Fitting a minibinder to an Lcl C-terminal domain

The target is an Lcl C-terminal domain-containing protein from Burkholderiales: MDTPITSVTPAIGQLWPEQGGIFIGSRLIDGTVHHVIIPGGVEHDIKGVAFSDIDSAVAKVGDLNGHSDWRAPDREDLMLGWINGREHFQQTCSWDDTIYWSRTEYKDYAWAVDFEYGLVGYYYRTNEFRVRPVRSFIASSL

The starting design is a 92-residue minibinder: NDAGRPPTLAEIDQLKKIAAALFVAQGLSGKPIDYSPLSEEDRALLLRFFDYAKEKYGVDLRALAESGDNFRFKNEILIALRKARAEAVARQ

Predicted complex (target, then binder):
Amino acid sequence: MDTPITSVTPAIGQLWPEQGGIFIGSRLIDGTVHHVIIPGGVEHDIKGVAFSDIDSAVAKVGDLNGHSDWRAPDREDLMLGWINGREHFQQTCSWDDTIYWSRTEYKDYAWAVDFEYGLVGYYYRTNEFRVRPVRSFIASSL
Amino acid sequence: NDAGRPPTLAEIDQLKKIAAALFVAQGLSGKPIDYSPLSEEDRALLLRFFDYAKEKYGVDLRALAESGDNFRFKNEILIALRKARAEAVARQ
């Protein structure tokens, strides 16, 4: 390793081209720190998706920005998006909705985040909302 | 019958803002929605939309808002607004 200082994580909100998008922050997943990436802006949103279809919708993305491990976000991923990267989400809409599904379930419902107001709530799974692919990777794996 | 007049796209956008504001303030309370923070104009628009949704879609949003079942109100008003918007777009 010629230049070991190159493992420095960029600032939150900055482009991380090697990781396929914009770094929106870090979080614990199963006790391990992960970095979370969104692929870019609203051009990556999959619209009109019922909860039961969110994983299949993201699977159709396939290879994107040099990576193939895109997944539907959980609730905490979307909150990182709201806190640290909301400008990359649909915050105002002439009516394509501003609400994004998470994978996080609650009884017979599912959690979603409304990016117009940062409103976190659960909804009927039959609602058709946006899905934003994310990817995450173990921070120490760099 | 003022309930027979479909909302315009601008009114639908305002209705979404009204609904979002109510849910930021009251959506987790478990209590009936309190309309008193709304301006007279916004309250009138909301109540007219309740009448429209009941007549056109068969959903009683007023009863849901006043029942304290704010979870169902949230879901049903979004569905109704989405239907109304699709119709408004089609009329253009």
């Amino acid at each position: 390793m010629d230049t070991p200082i190159t493992s420095v994580t960029p600032a939150i909100g900055q482009l991380w081209p090697e990781q396929g998008g914009i770094f929106i922050g870090s979080r614990l997943i199963d006790g391990t720190v992960h970095h979370v990436i969104i692929p870019g802006g609203v051009e990556h949103d999959i619209k009109g998706v019922a909860f039961s279809d969110i994983d299949s919708a993201v699977a159709k993305v396939g290879d994107l920005n040099g990576h193939s491990d895109w997944r539907a976000p959980d609730r905490e991923d979307l909150m990182l998006g709201w806190i640290n990267g909301r400008e990359h989400f649909q915050q105002t809409c002439s009516w394509d909705d501003t609400i994004y599904w998470s994978r996080t379930e609650y009884k017979d419902y599912a959690w979603a985040v409304d990016f117009e107001y940062g409103l976190v709530g659960y909804y009927y799974r039959t609602n058709e909302f946006r899905v934003r692919p994310v990817r995450s990777f173990i921070a120490s794996s760099l | 019958n003022d309930a027979g007049r479909p909302p315009t796209l601008a009114e639908i956008d305002q209705l979404k803002k009204i609904a979002a504001a109510l849910f930021v303030a009251q959506g987790l309370s478990g209590k009936p929605i309190d309309y008193s923070p709304l301006s007279e104009e916004d309250r009138a628009l909301l109540l007219r939309f309740f009448d429209y949704a009941k007549e056109k879609y068969g959903v009683d949003l007023r009863a849901l808002a006043e029942s304290g079942d704010n979870f169902r109100f949230k879901n049903e008003i979004l569905i109704a607004l989405r239907k109304a918007r699709a119709e408004a777009v089609a009329r253009q």

On the binder's helix 1, K16 forms a salt bridge with target E116, and A20 rests against target Y117. Helix 4 lies across target Y122, Y123 and Y124 and reaches the loop carrying W95. All structures and binding effects here are computed, and only experiments could confirm them.

Each candidate makes replacements in the binder and is compared with the current lead, initially the starting design.

Problem: What happens with K16V in helix 1 and R85W in helix 4?

Solution: A much weaker binder is expected, with no reliable placement. Valine cannot keep K16's salt bridge to target E116, and tryptophan may not reproduce R85's hydrogen bond to the target S94 backbone.

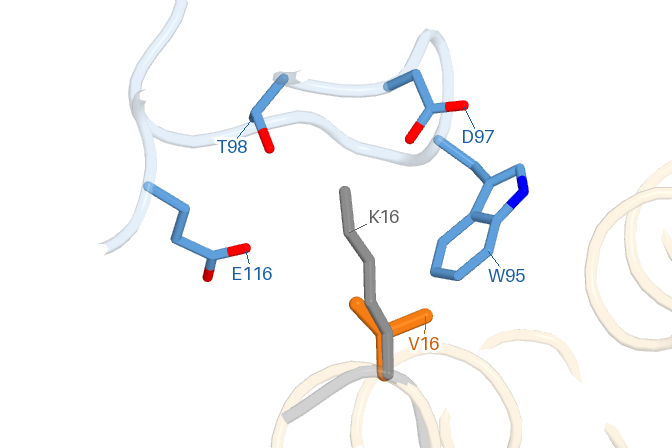
K16V overlaid on the lead's pose near target W95 and E116, with the old side chain gray, the new orange and target residues blue. These views use one predicted model apiece and draw its polar contacts as dashes; some don't hold up in repeat predictions, and the text doesn't count them.

Problem: How do I12E and F23Y in helix 1 fare with R72E and R82Y in helix 4?

Solution: Predicted binding is far weaker, and the pose is uncertain. Only R82 had a firm contact, a hydrogen bond to the target E128 backbone. Losing it may matter, as may the added negative charge.

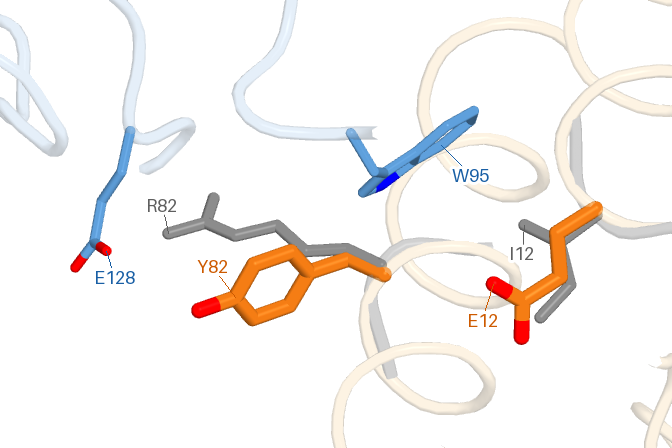
R82Y and I12E overlaid near target W95 and E128.

Problem: What if F23Y accompanies E76R in helix 4?

Solution: This candidate is expected to bind much more weakly, and its placement is unresolved. F23 only grazed target L119, whereas E76 hydrogen-bonded to target Y124, an acceptor role arginine cannot fill.

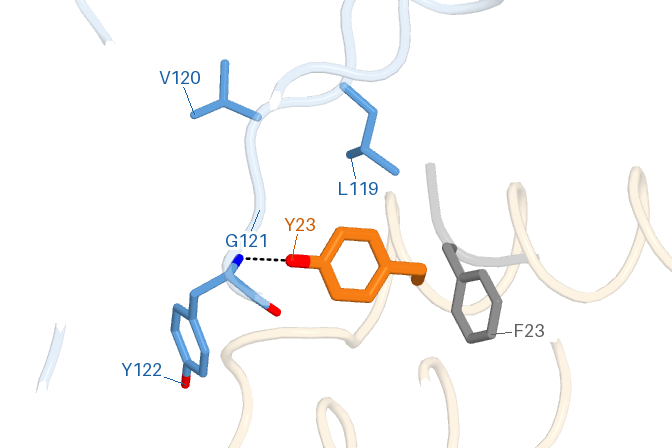
F23Y beside target L119 and V120.

Problem: What comes of A20L, K74A, L81D and R82E?

Solution: The prediction is a far weaker binder without a dependable pose. Among several possible causes, aspartate puts a charge where L81 met target W95, and glutamate cannot donate R82's hydrogen bond.

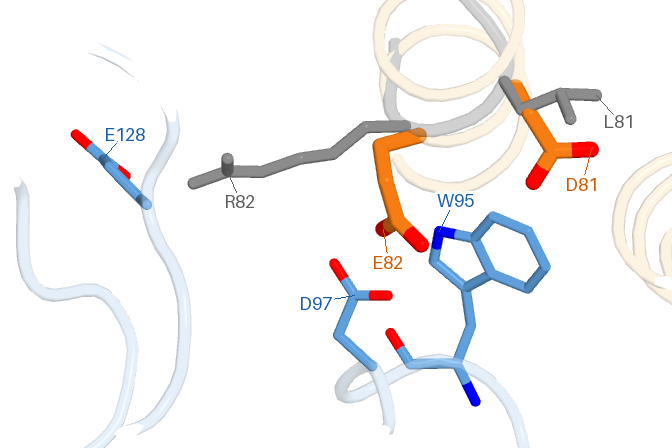
R82E and L81D overlaid near target W95, D97 and E128.

Problem: How does D13Y in helix 1 combine with E76D?

Solution: Weaker binding is expected, with an uncertain pose. Tyrosine adds bulk where D13 brushed the target's W95 loop, and the shorter acid at 76 may fall short of target Y124.

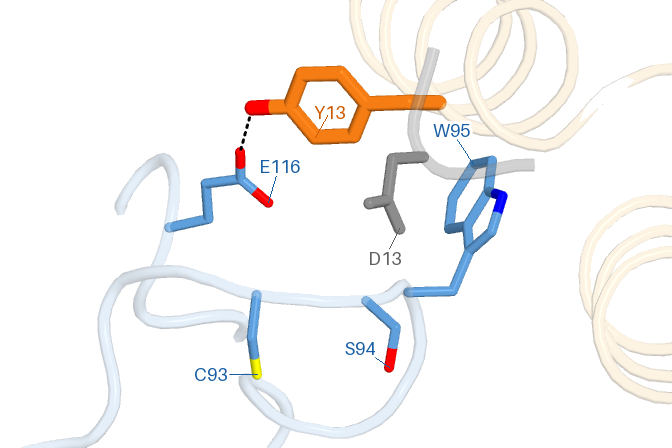
D13Y beside target C93, S94 and W95.

Problem: What about V24H in helix 1 and K31R in the following loop?

Solution: This is expected to be a stronger binder and becomes the current lead. V24 skimmed target Y117; histidine settles against that ring, while A20 loses contact with it. Position 31 makes no lasting target contact either way, so histidine is the likelier contributor.

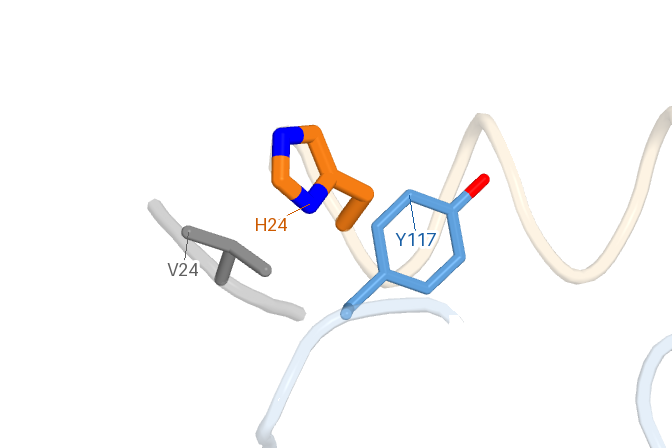
V24H beside target Y117.

Problem: What follows from A19V in helix 1 and F71Y in helix 4?

Solution: A much weaker binder is predicted. Valine loses A19's contact with target W95. F71 touched target Y109, Y122 and Y124, but tyrosine meets G121 and Y122 in a shifted pose, perhaps because its hydroxyl fits poorly. H24 also leaves target Y117.

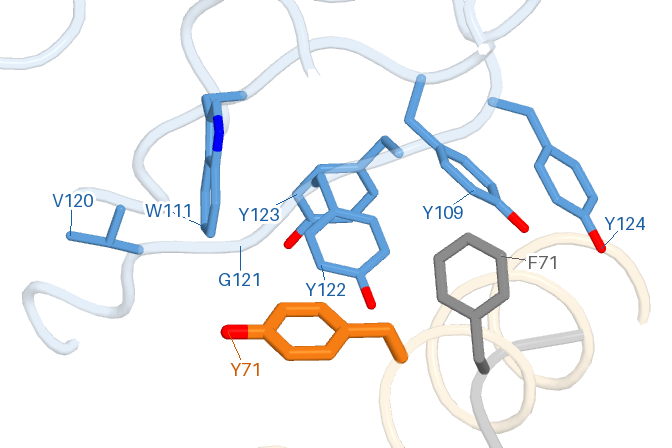
F71Y among target Y109, Y122 and Y124.

Problem: How does L28F in the loop fare with F71I, K74A and L78M in helix 4?

Solution: Expected binding is stronger, making this the current lead. The pose shifts, and position 28, previously unengaged, covers target V120, G121 and Y122. I71 trades target Y124 for Y106, suggesting that a branched hydrocarbon suits these rings. A74 gives up lysine's contacts, and position 78 keeps target Y123 but loses W95 and F129. A20 takes back target Y117 from H24. No single replacement can claim the gain.

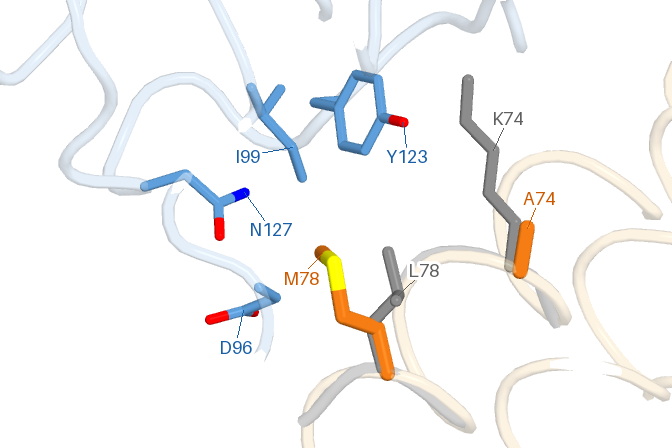
L78M and K74A near target I99 and Y123, with the old binder overlaid on the new pose.

Problem: What do K16F, F28L, R72L and E76L do together?

Solution: They yield a far weaker predicted binder with no trustworthy placement. Greasy side chains cannot supply K16's salt bridge to target E116 or E76's hydrogen bond to target Y124, and leucine may cover less of the strand than F28.

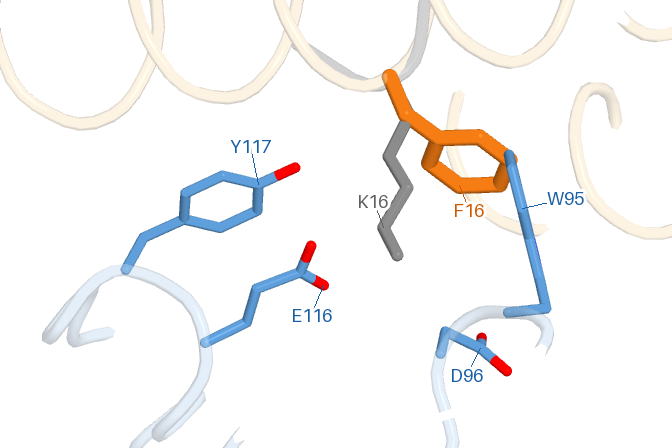
K16F overlaid near target W95, E116 and Y117.

Problem: What results from F23Q and F28M?

Solution: The candidate is expected to be a stronger binder and takes over as the current lead. Glutamine keeps phenylalanine's contact with target L119. Methionine leaves target V120 and G121 to lie against Y106 and Y122, where its flexibility may improve the fit, though neither replacement is tested alone.

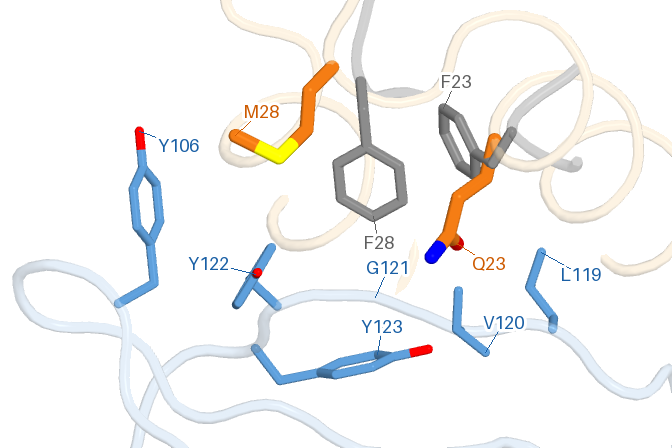
F28M and F23Q near target Y106, L119 and Y122.

Problem: What if helix 4 takes E76W and R85F?

Solution: Binding is predicted to be much weaker, and no clear pose emerges. The rings replace side chains that both touched and hydrogen-bonded to the target, E76 at Y124 and R85 at the W95 loop. Bulk appears to be a poor substitute.

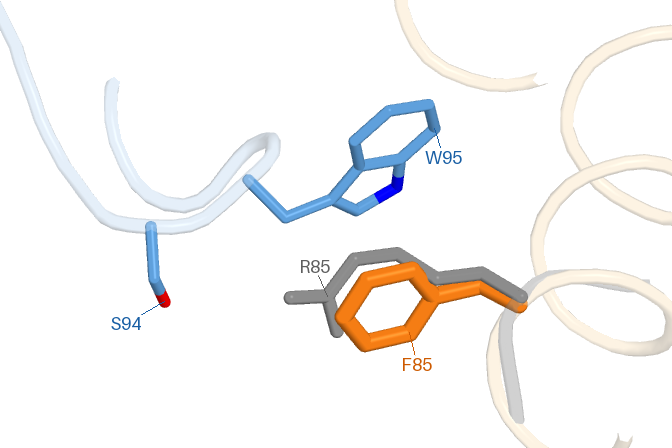
R85F overlaid near target S94 and W95.

Problem: How do D13Y, E76M, L81V and R82S fare?

Solution: Expect a far weaker binder, its position unsettled. D13 and L81 only skimmed target W95. More plausibly, the cost comes from removing E76's hydrogen bond, or R82's salt bridge to target D96 and hydrogen bond to N127.

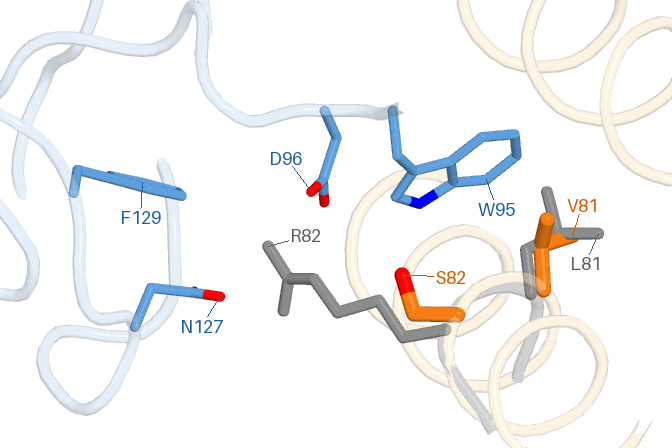
R82S and L81V overlaid near target W95, D96 and N127.

Problem: What does L81V do alongside R72Y?

Solution: The pair is expected to make a much weaker binder. Valine gains contact with target W95, and position 72 remains peripheral, moving from target Y109 and Y124 to Y122. However, the binder shifts and M28 leaves target Y106 and Y122, which may explain the loss.

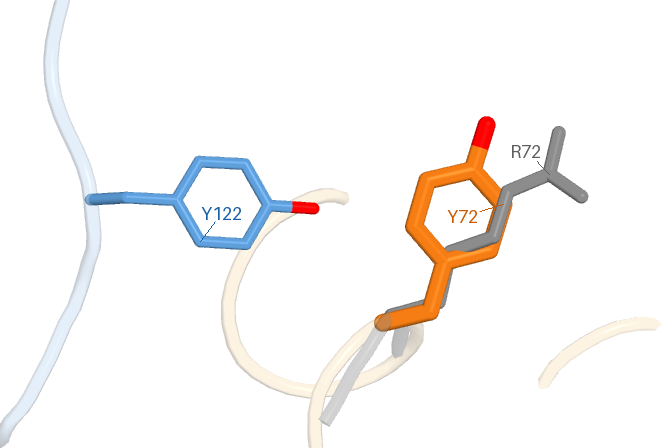
R72Y near target Y122, with the old binder overlaid on the new pose.

Problem: What is the effect of I71V and M78F in helix 4?

Solution: Predicted binding is far weaker. The shorter valine loses target Y106. Phenylalanine exchanges target Y123 for W95, D96, I99 and F129, while R85 loses its bond to the target S94 backbone. The new contacts apparently do not repay these losses.

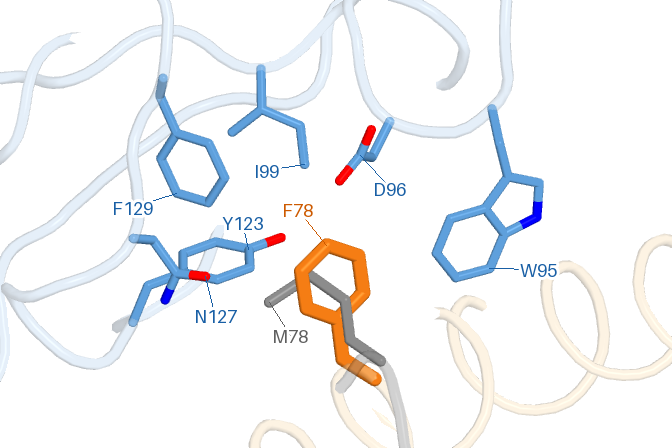
M78F among target W95, I99, Y123 and F129.

Problem: How does Q23Y combine with N75Q in helix 4?

Solution: A much weaker binder is expected, in a different pose. Tyrosine adds contacts with target Y117 and V120. N75 hydrogen-bonded to the backbone of target Y122 and Y124, but glutamine keeps only the Y122 bond, suggesting that the amide's length matters.

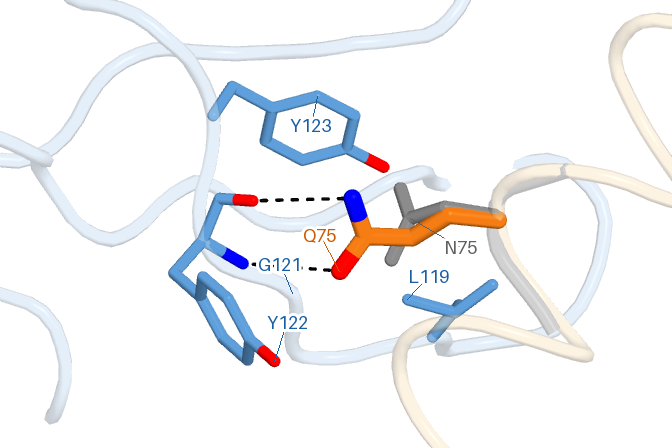
N75Q near target Y122 and Y123, with the old binder overlaid on the new pose.

Problem: What about G30D in the loop and R72K?

Solution: Expected binding is about the same, so the current lead stays. Position 30 remains unengaged, and lysine grazes target Y109 and Y124 as arginine did. Q23 gains a bond to the target V120 backbone, while M28 loses target Y106.

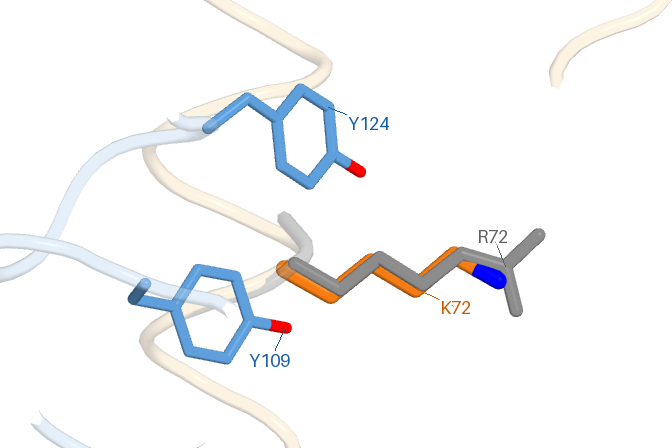
R72K beside target Y109 and Y124.

Problem: What happens with I79Q and L81R in helix 4?

Solution: The prediction is essentially unchanged, and neither replacement is kept. Glutamine preserves isoleucine's contact with target Y124. Arginine forms a salt bridge with target D96, but I12 leaves target W95 and R82 loses its bond to target N127, possibly offsetting it.

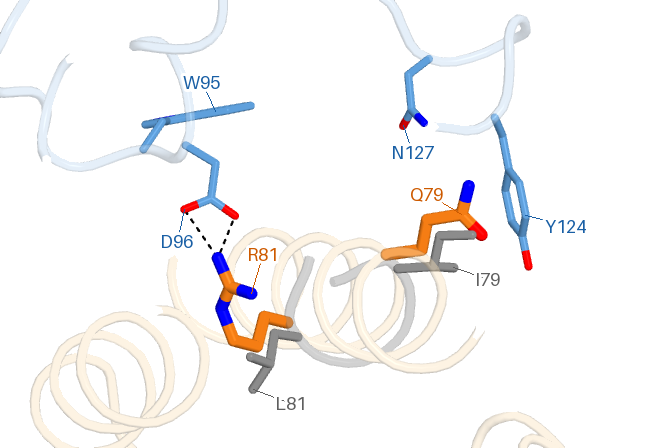
I79Q and L81R near target W95, D96 and Y124.

The best design carries F23Q, V24H, L28M, K31R, F71I, K74A and L78M and is expected to be a much stronger binder than the start: NDAGRPPTLAEIDQLKKIAAALQHAQGMSGRPIDYSPLSEEDRALLLRFFDYAKEKYGVDLRALAESGDNIRFANEIMIALRKARAEAVARQ

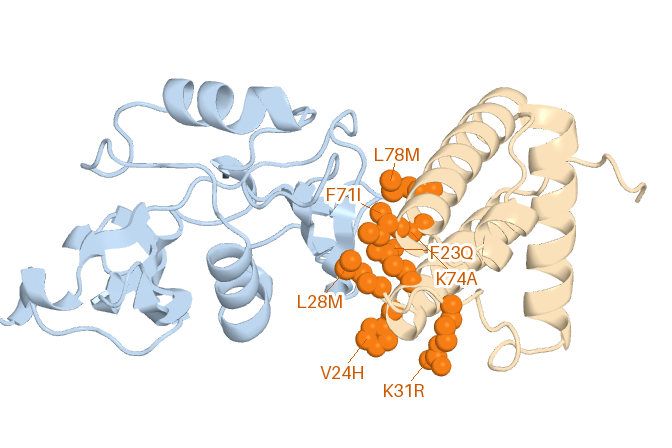
The final complex, with the target pale blue, the binder pale orange and side chains that differ from the start as orange spheres.

The predictions favor moderately sized nonpolar side chains against the target's tyrosines: M28 and I71 at Y106 and Y122, M78 at Y123, and A20 at Y117. Binder Q23 suits target L119, and position 79 accepts isoleucine or glutamine against target Y124.

They also favor keeping the polar anchors. Binder N75 bonds to the target strand's backbone, E76 to target Y124 and R85 to the target S94 backbone, while K16 and R82 pair with target E116 and D96. Every candidate replacing one of these is predicted to be weaker, as is every one introducing an aromatic ring at 23, 71, 72 or 78. Since replacements always come in groups, these preferences are inferences, but they point toward preserving the anchors and avoiding extra bulk along helix 4.